# Side-chain replacements in a minibinder against a Maricaulis peptidase S1

The target is peptidase S1 from *Maricaulis*; the sequence used may represent a single domain.

Target sequence: MKRLAIIAGLACLIINGSASAQTFGSVNLRAGFTPDPYRTTITSGGAISARNLFTNCTGWVADAVDFAVYYSAGNYNLTISATSQADTTLIVQAPNGQFYCDDDSGPGLNPTITIGNPGSGAYSVWVGSYRQGEYAQATLSVSEIGQR

The starting binder is a helical miniprotein of 64 residues: EPSEETYREMDEEFDRLMEQNGGGNDGFEKAMQQLFKKFPAAAARLSMLDMLKMLRKWKKRKKS

Co-folded model of the target and the binder:
Amino acid sequence: MKRLAIIAGLACLIINGSASAQTFGSVNLRAGFTPDPYRTTITSGGAISARNLFTNCTGWVADAVDFAVYYSAGNYNLTISATSQADTTLIVQAPNGQFYCDDDSGPGLNPTITIGNPGSGAYSVWVGSYRQGEYAQATLSVSEIGQR
Amino acid sequence: EPSEETYREMDEEFDRLMEQNGGGNDGFEKAMQQLFKKFPAAAARLSMLDMLKMLRKWKKRKKS
């Protein structure tokens, strides 16, 4: 028996979401940006299991985008990573709509995504927690010179 | 800011794209990429819960 309320389209949620689009802010970066990497602090985690939407994504993420990168592309790869004492996950939506999930990490348990031939536009970032109900401080890094 | 009509049109197009891409979570990823191309401003404002509700609404309709 299906007693779940059906949301009658997206209009109500979308209208109300415009005032606080990213929880931890945004940055405008142009190719060649300094400092590289660009770093900012966010809190990982959320109530939504990424597996419910995406076949290859894991972790528990927030509803709102955690951070946005407005990128003006050049001839560099774009690497987005998160570091934390907790086990975190990473989802990035590129301007062309492509979703990227953890590409099996940088060193240790730190998720890393490298996008080749990145387009100009908005990159939406969610930093999840591997464990349900865990919320941890993480440093989000954006780099054109790669992460080691 | 996209209009309410734009969001309604995007929701209708999502249903068409899901059918075109074979449904399911794999179809969802493809449908969202195509939706982003057609409605870049509106799709960029979708939250994770918005996307989950769109997928669940589509799945519920197909079970009926």
């Amino acid at each position: 028996m299906k007693r779940l309320a059906i949301i009658a389209g997206l209009a109500c949620l979308i209208i109300n979401g415009s005032a606080s689009a990213q929880t931890f802010g945004s940055v405008n970066l142009r190719a060649g940006f300094t400092p590289d990497p660009y770093r900012t602090t966010i809190t990982s985690g959320g109530a939504i299991s990424a597996r419910n939407l995406f076949t290859n994504c894991t972790g528990w993420v927030a509803d709102a985008v955690d951070f946005a990168v407005y990128y003006s592309a050049g001839n560099y790869n774009l690497t987005i990573s998160a570091t934390s004492q907790a086990d975190t996950t990473l989802i990035v939506q590129a301007p062309n709509g492509q979703f990227y999930c953890d590409d099996d990490s940088g060193p240790g348990l730190n998720p890393t995504i490298t996008i080749g031939n990145p387009g100009s536009g908005a990159y939406s970032v969610w930093v999840g927690s591997y464990r349900q109900g865990e919320y941890a401080q993480a440093t989000l890094s954006v780099s054109e010179i790669g992460q080691r | 800011e996209p209009s309410e009509e734009t969001y309604r049109e995007m929701d209708e197009e999502f249903d068409r794209l899901m059918e075109q891409n074979g449904g399911g979570n794999d179809g969802f990823e493809k449908a969202m990429q195509q939706l982003f191309k057609k409605f870049p401003a509106a799709a960029a404002r979708l939250s994770m819960l918005d996307m989950l509700k769109m997928l669940r609404k589509w799945k519920k309709r197909k079970k009926s």

The target's site includes the R51–T55 stretch, nearby I48, the V61–V65 loop, the Q93–F99 segment and W126. All structures and binding outcomes here are computational predictions, and none has been measured. Each candidate is built from and compared with the reference, the best design so far. Replacements always refer to binder residues.

## E1T/K53D

E1T/K53D leaves the ranking essentially unchanged and is not kept. Binder E1 only grazes target I14, and T1 finds no steady partner. Binder position 53 has no stable target contact with either charge, which may explain the indifference, although the pose shifts.

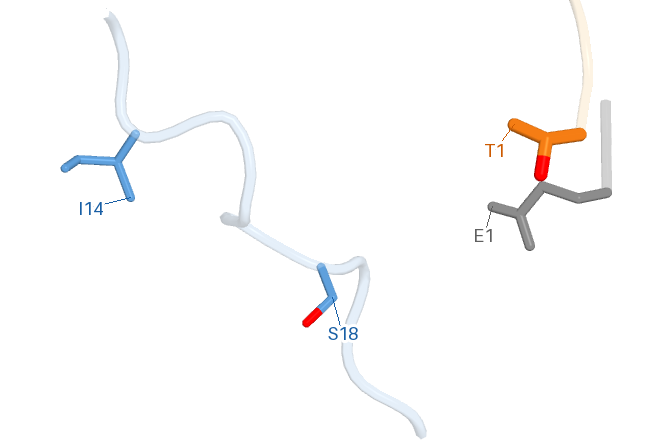
E1T near target I14 and S18, with the old side chain gray, the new one orange and target residues blue. Throughout, dashed lines are the polar contacts of just the one model drawn; the text goes by what most predictions agree on, which may be fewer bonds.

## M10S/L52A

M10S/L52A ranks lower, and the candidate cannot be placed reliably on the target. In the reference, binder L52 rests against target N52 and L53, while M10 has no steady contact. Alanine probably removes useful packing, but serine could also weaken the binder's first helix.

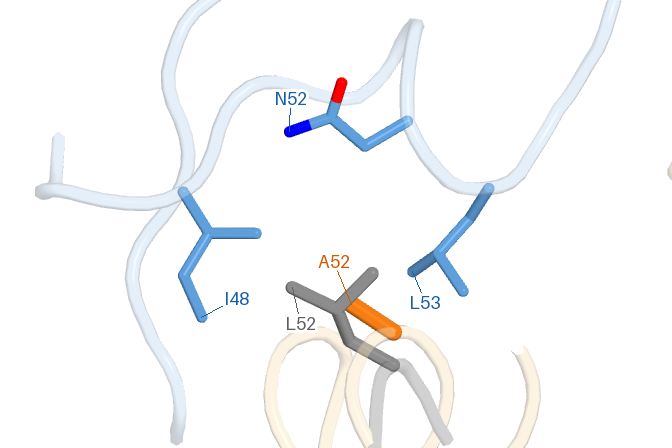
L52A laid onto the earlier pose, with target I48, N52 and L53.

## E29K/M48R

E29K/M48R is expected to hurt greatly, and its binding position is uncertain. Binder E29 lies against target F54 and hydrogen-bonds to the T55 backbone. Binder M48 sits among target I48, L53, F54, V61, D63 and W126. Arginine seems ill suited to this mostly hydrophobic pocket, though the charge reversal at 29 may contribute.

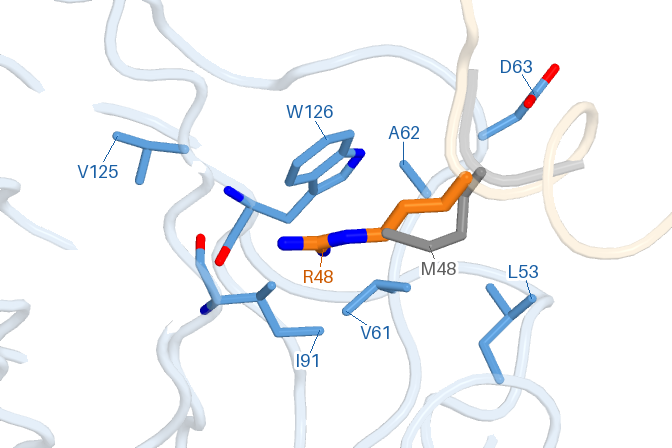
M48R laid onto the earlier pose, with target residues including L53, V61, D63 and W126.

## Q33M

Q33M ranks far higher and becomes the reference. In the binder's second helix, glutamine meets target G97, whereas methionine lies against Q98. Binder N25 also gains a hydrogen bond to the target's F54 backbone, and binder F36 reaches target N96. A flexible, nonpolar side chain may seat this helix better, without a polar amide to strip of water.

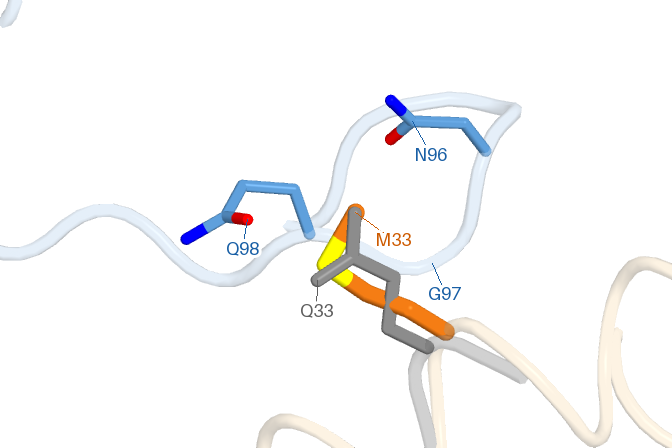
Q33M beside target N96, G97 and Q98.

## F36H/L49R

F36H/L49R is expected to help, and both replacements are carried forward. In a shifted pose, H36 keeps the phenylalanine's contacts with target N96 and G97 but leaves Q93. R49, in the fourth helix, retains its packing and backbone hydrogen bond with target D63 and adds contact with target I48. Histidine may suit the polar loop, and arginine the nearby acid, though no salt bridge is evident. Neither can be credited alone.

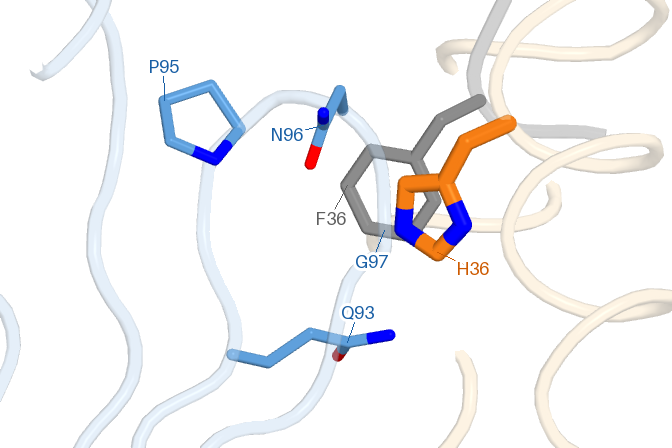
F36H beside target Q93, P95, N96 and G97.

## E29L

With E29L the ranking holds about level, and the reference stays. Leucine gives up the hydrogen bond to the target's T55 backbone but touches F99 as well as F54. As the pose moves, binder N25 trades backbone bonds with target R51 and F54 for bonds with L53 and T55. These gains plausibly offset the losses.

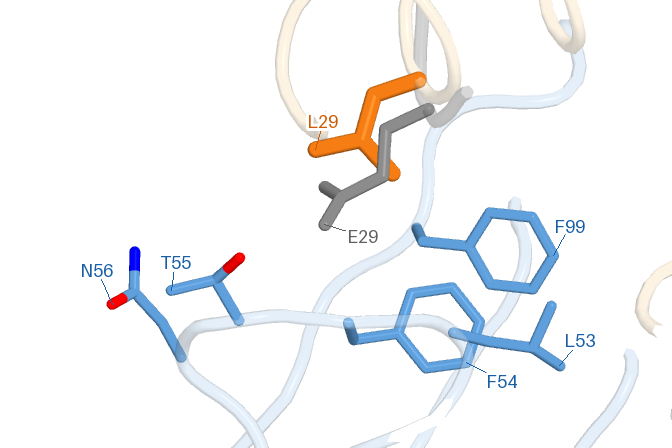
E29L with target L53, F54, T55, N56 and F99.

## E29F/R49Y

E29F/R49Y ranks far lower. F29 touches target F54 but neither bonds to T55 nor reaches F99 as leucine does. Y49 keeps target I48 and its backbone bond to D63, but no longer packs against that aspartate. The pose shifts, and binder N25 loses its backbone bonds with target R51 and F54. Either rigid ring could be responsible.

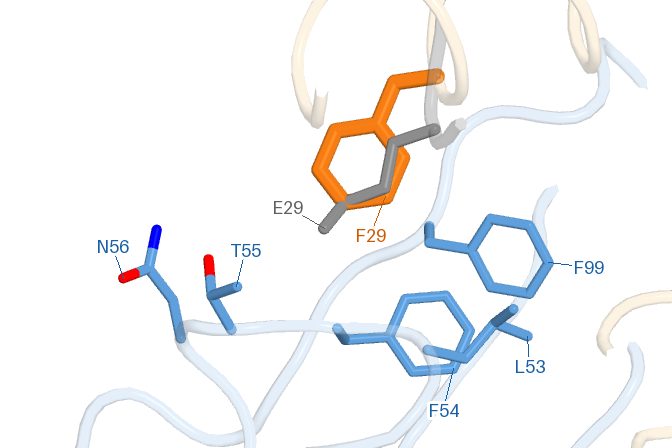
E29F with target L53, F54, T55, N56 and F99.

## D26M

D26M makes no appreciable difference and is not adopted. The aspartate hydrogen-bonds to target T55; methionine bonds to it through the binder backbone and lies against it. The acidic side chain therefore appears replaceable.

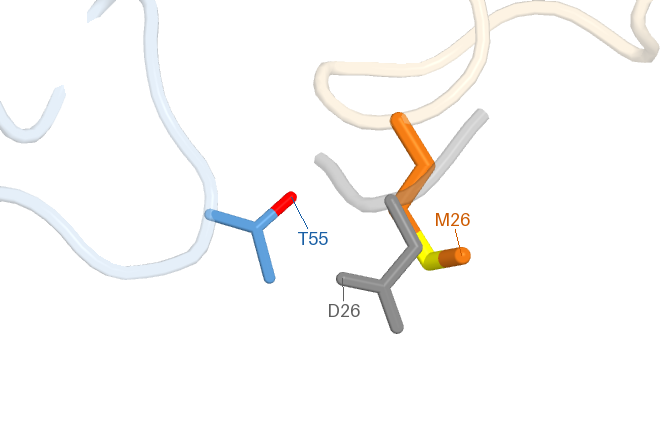
D26M beside target T55.

## F28T/L55N

A lower rank follows F28T/L55N. Binder F28 and L55 both press on target L53, which the smaller, polar replacements scarcely reach. The pose changes, and binder N25 loses its bond to the target's F54 backbone. Reduced hydrophobic cover of L53 is a likely cause.

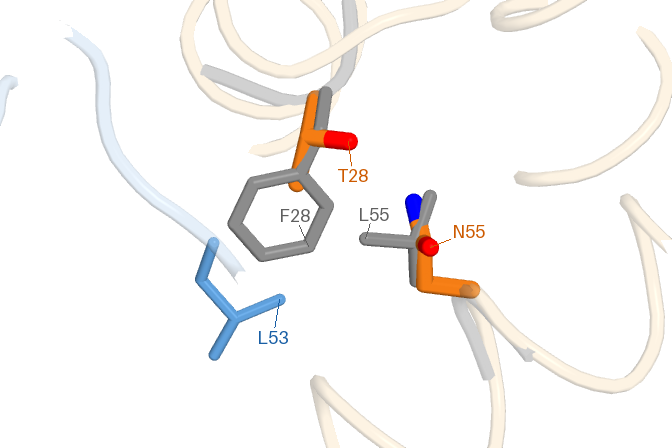
F28T/L55N around target L53, with the old binder laid onto the new pose.

## N25P/H36M

N25P/H36M is expected to hurt. Proline keeps contact with target T55 but lacks the amide needed to mimic the asparagine's bonds to the R51 and F54 backbones. Binder D26 and E29 also lose their bonds to T55, despite added packing elsewhere. M36 meets target N96 and G97 just as histidine does, so suspicion falls mainly, though inconclusively, on proline.

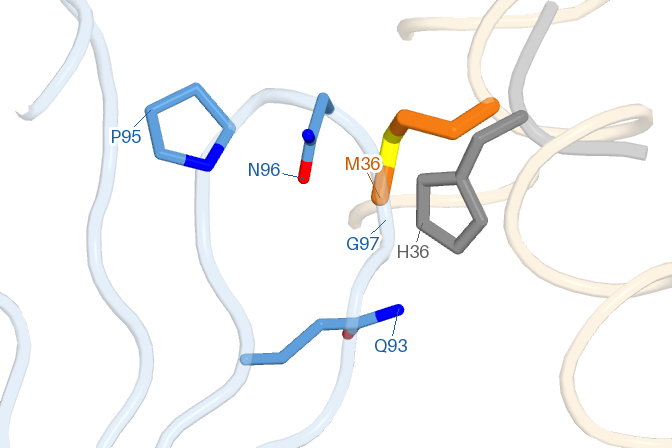
H36M beside target Q93, P95, N96 and G97.

## S47N/L55Y

S47N/L55Y ranks higher and becomes the reference. In the binder loop before the fourth helix, serine hydrogen-bonds to target D63. In the shifted pose, asparagine instead bonds to the target's A19 backbone and packs against D63 and A64. Y55, like leucine, rests on target L53. The longer polar reach, the broader ring or both may account for the gain.

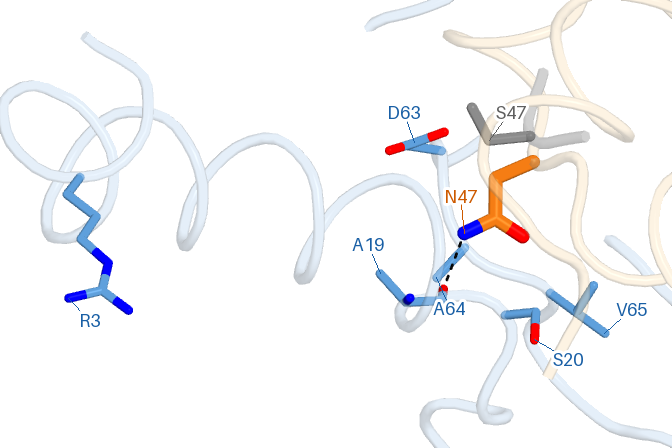
S47N with target residues including A19, S20, D63 and A64.

## M51A

On its own, M51A is expected to hurt severely. Methionine lies against target F99, whereas alanine merely brushes L53. The pose moves, binder E29 and M48 each lose a hydrogen bond, and binder N47 leaves target A64. The long side chain seems to brace the wider interface.

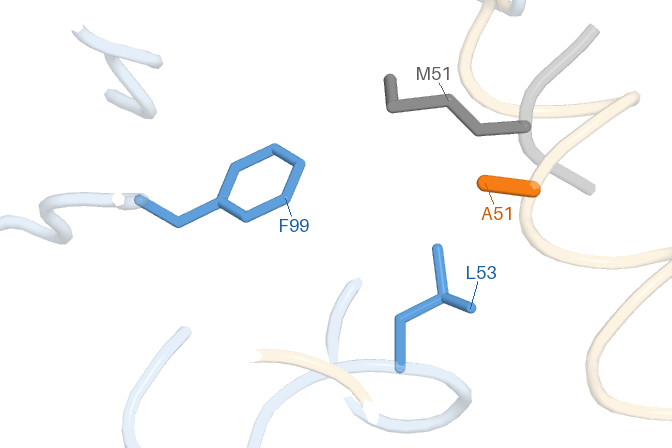
M51A near target L53 and F99.

## E1W/E29M

E1W/E29M ranks below the reference. Binder E1 only skims target S18, and tryptophan makes no lasting contact. M29 stays on target F54 but loses the T55 backbone bond without gaining leucine's contact with F99. That uncompensated loss may matter, although W1 cannot be excluded.

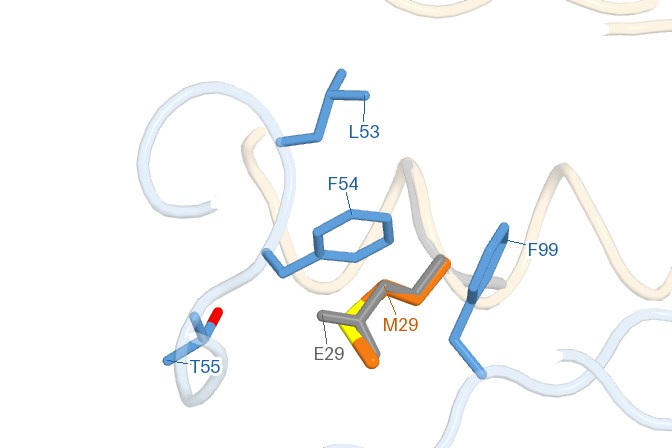
E29M with target L53, F54, T55 and F99.

## M51Y/L52T

The rank falls sharply with M51Y/L52T. Y51 keeps target F99 and adds a hydrogen bond to Q93, while T52 exchanges leucine's packing on target L53 for glancing contact with I48 and L53. The new bond apparently cannot compensate for the shortened neighbour, or the ring itself fits poorly.

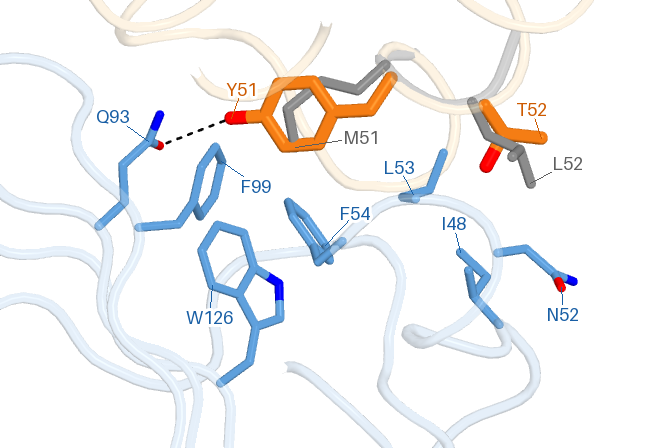
M51Y/L52T with target residues including I48, L53, Q93 and F99.

## N25L/N47S

N25L/N47S ranks far lower. Leucine retains only target L53, losing the bonds to the R51 and F54 backbones and the packing on F54 and T55. S47 returns to bonding with target D63 and gives up A19 and A64. The pose shifts, and binder E29 loses its bond to target T55. Since serine serves in earlier references, losing the amide at 25 may be the greater cost.

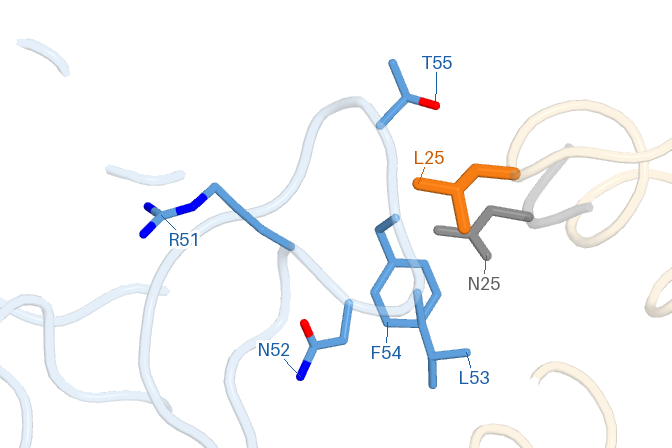
N25L beside the target's R51–T55 stretch.

## M48R

M48R alone is expected to hurt greatly, and no dependable pose emerges. This replacement is thus sufficient for a drop like that seen with E29K/M48R. Burying a charge among target I48, L53, F54, V61 and W126 is probably too costly, even with D63 nearby.

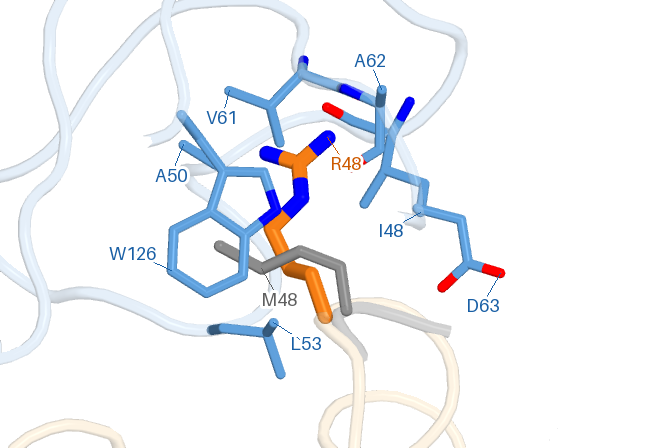
M48R laid onto the earlier pose, with target residues including I48, L53, V61, D63 and W126.

## E29K/R45I

E29K/R45I falls far below the reference. Lysine stays against target F54 but loses the T55 backbone bond, and binder N25 swaps its backbone bonds with target R51 and F54 for a bond with L53. R45, in the binder's third helix, lightly touches target G17, S18 and S20, whereas isoleucine has no steady contact. Both candidates bearing K29 fare badly, but neither isolates it.

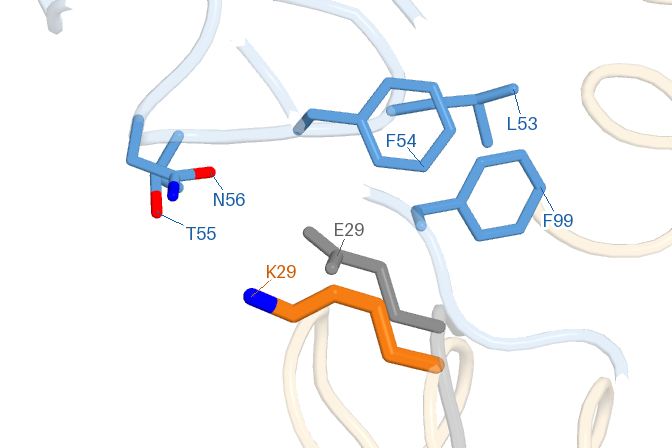
E29K with target L53, F54, T55, N56 and F99.

## The resulting design and the target's preferences

The best design carries Q33M/F36H/S47N/L49R/L55Y. It ranks far above the start, with a confidently predicted interface.

Final sequence: EPSEETYREMDEEFDRLMEQNGGGNDGFEKAMMQLHKKFPAAAARLNMRDMLKMYRKWKKRKKS

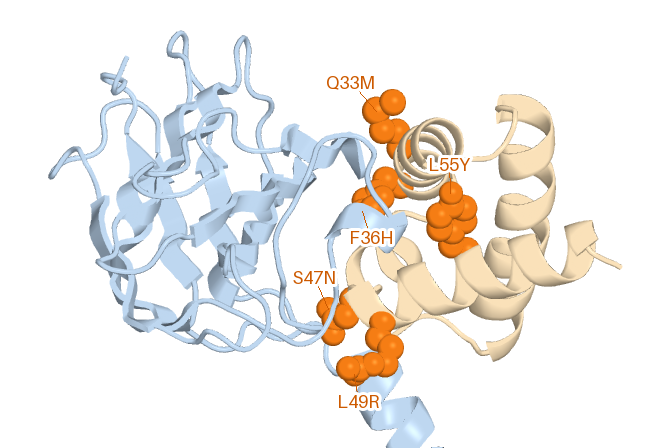
The final complex, with the target pale blue, the binder pale orange and side chains that differ from the start as orange spheres.

The predictions favor a hydrophobic centre, with binder M48 in the pocket beside target W126 and M51 against F99. Methionine at 33, along target G97 and Q98, gives the clearest single gain. Paired replacements also suggest keeping bulky side chains at binder 28, 52 and 55 to cover target L53.

Around this centre, the predictions favor polar groups that reach the target backbone, notably binder N25 and, less certainly, N47. Binder H36 by target N96 and R49 by D63 are supported only as a pair. Binder 26 tolerates methionine, and 29 accepts glutamate or leucine, while candidates with phenylalanine, methionine or lysine at 29 rank lower, always alongside another replacement.

The clearest things to avoid are arginine at 48 and alanine at 51. With less certainty, the predictions also disfavor small polar residues around target L53 and loss of the amide at binder 25.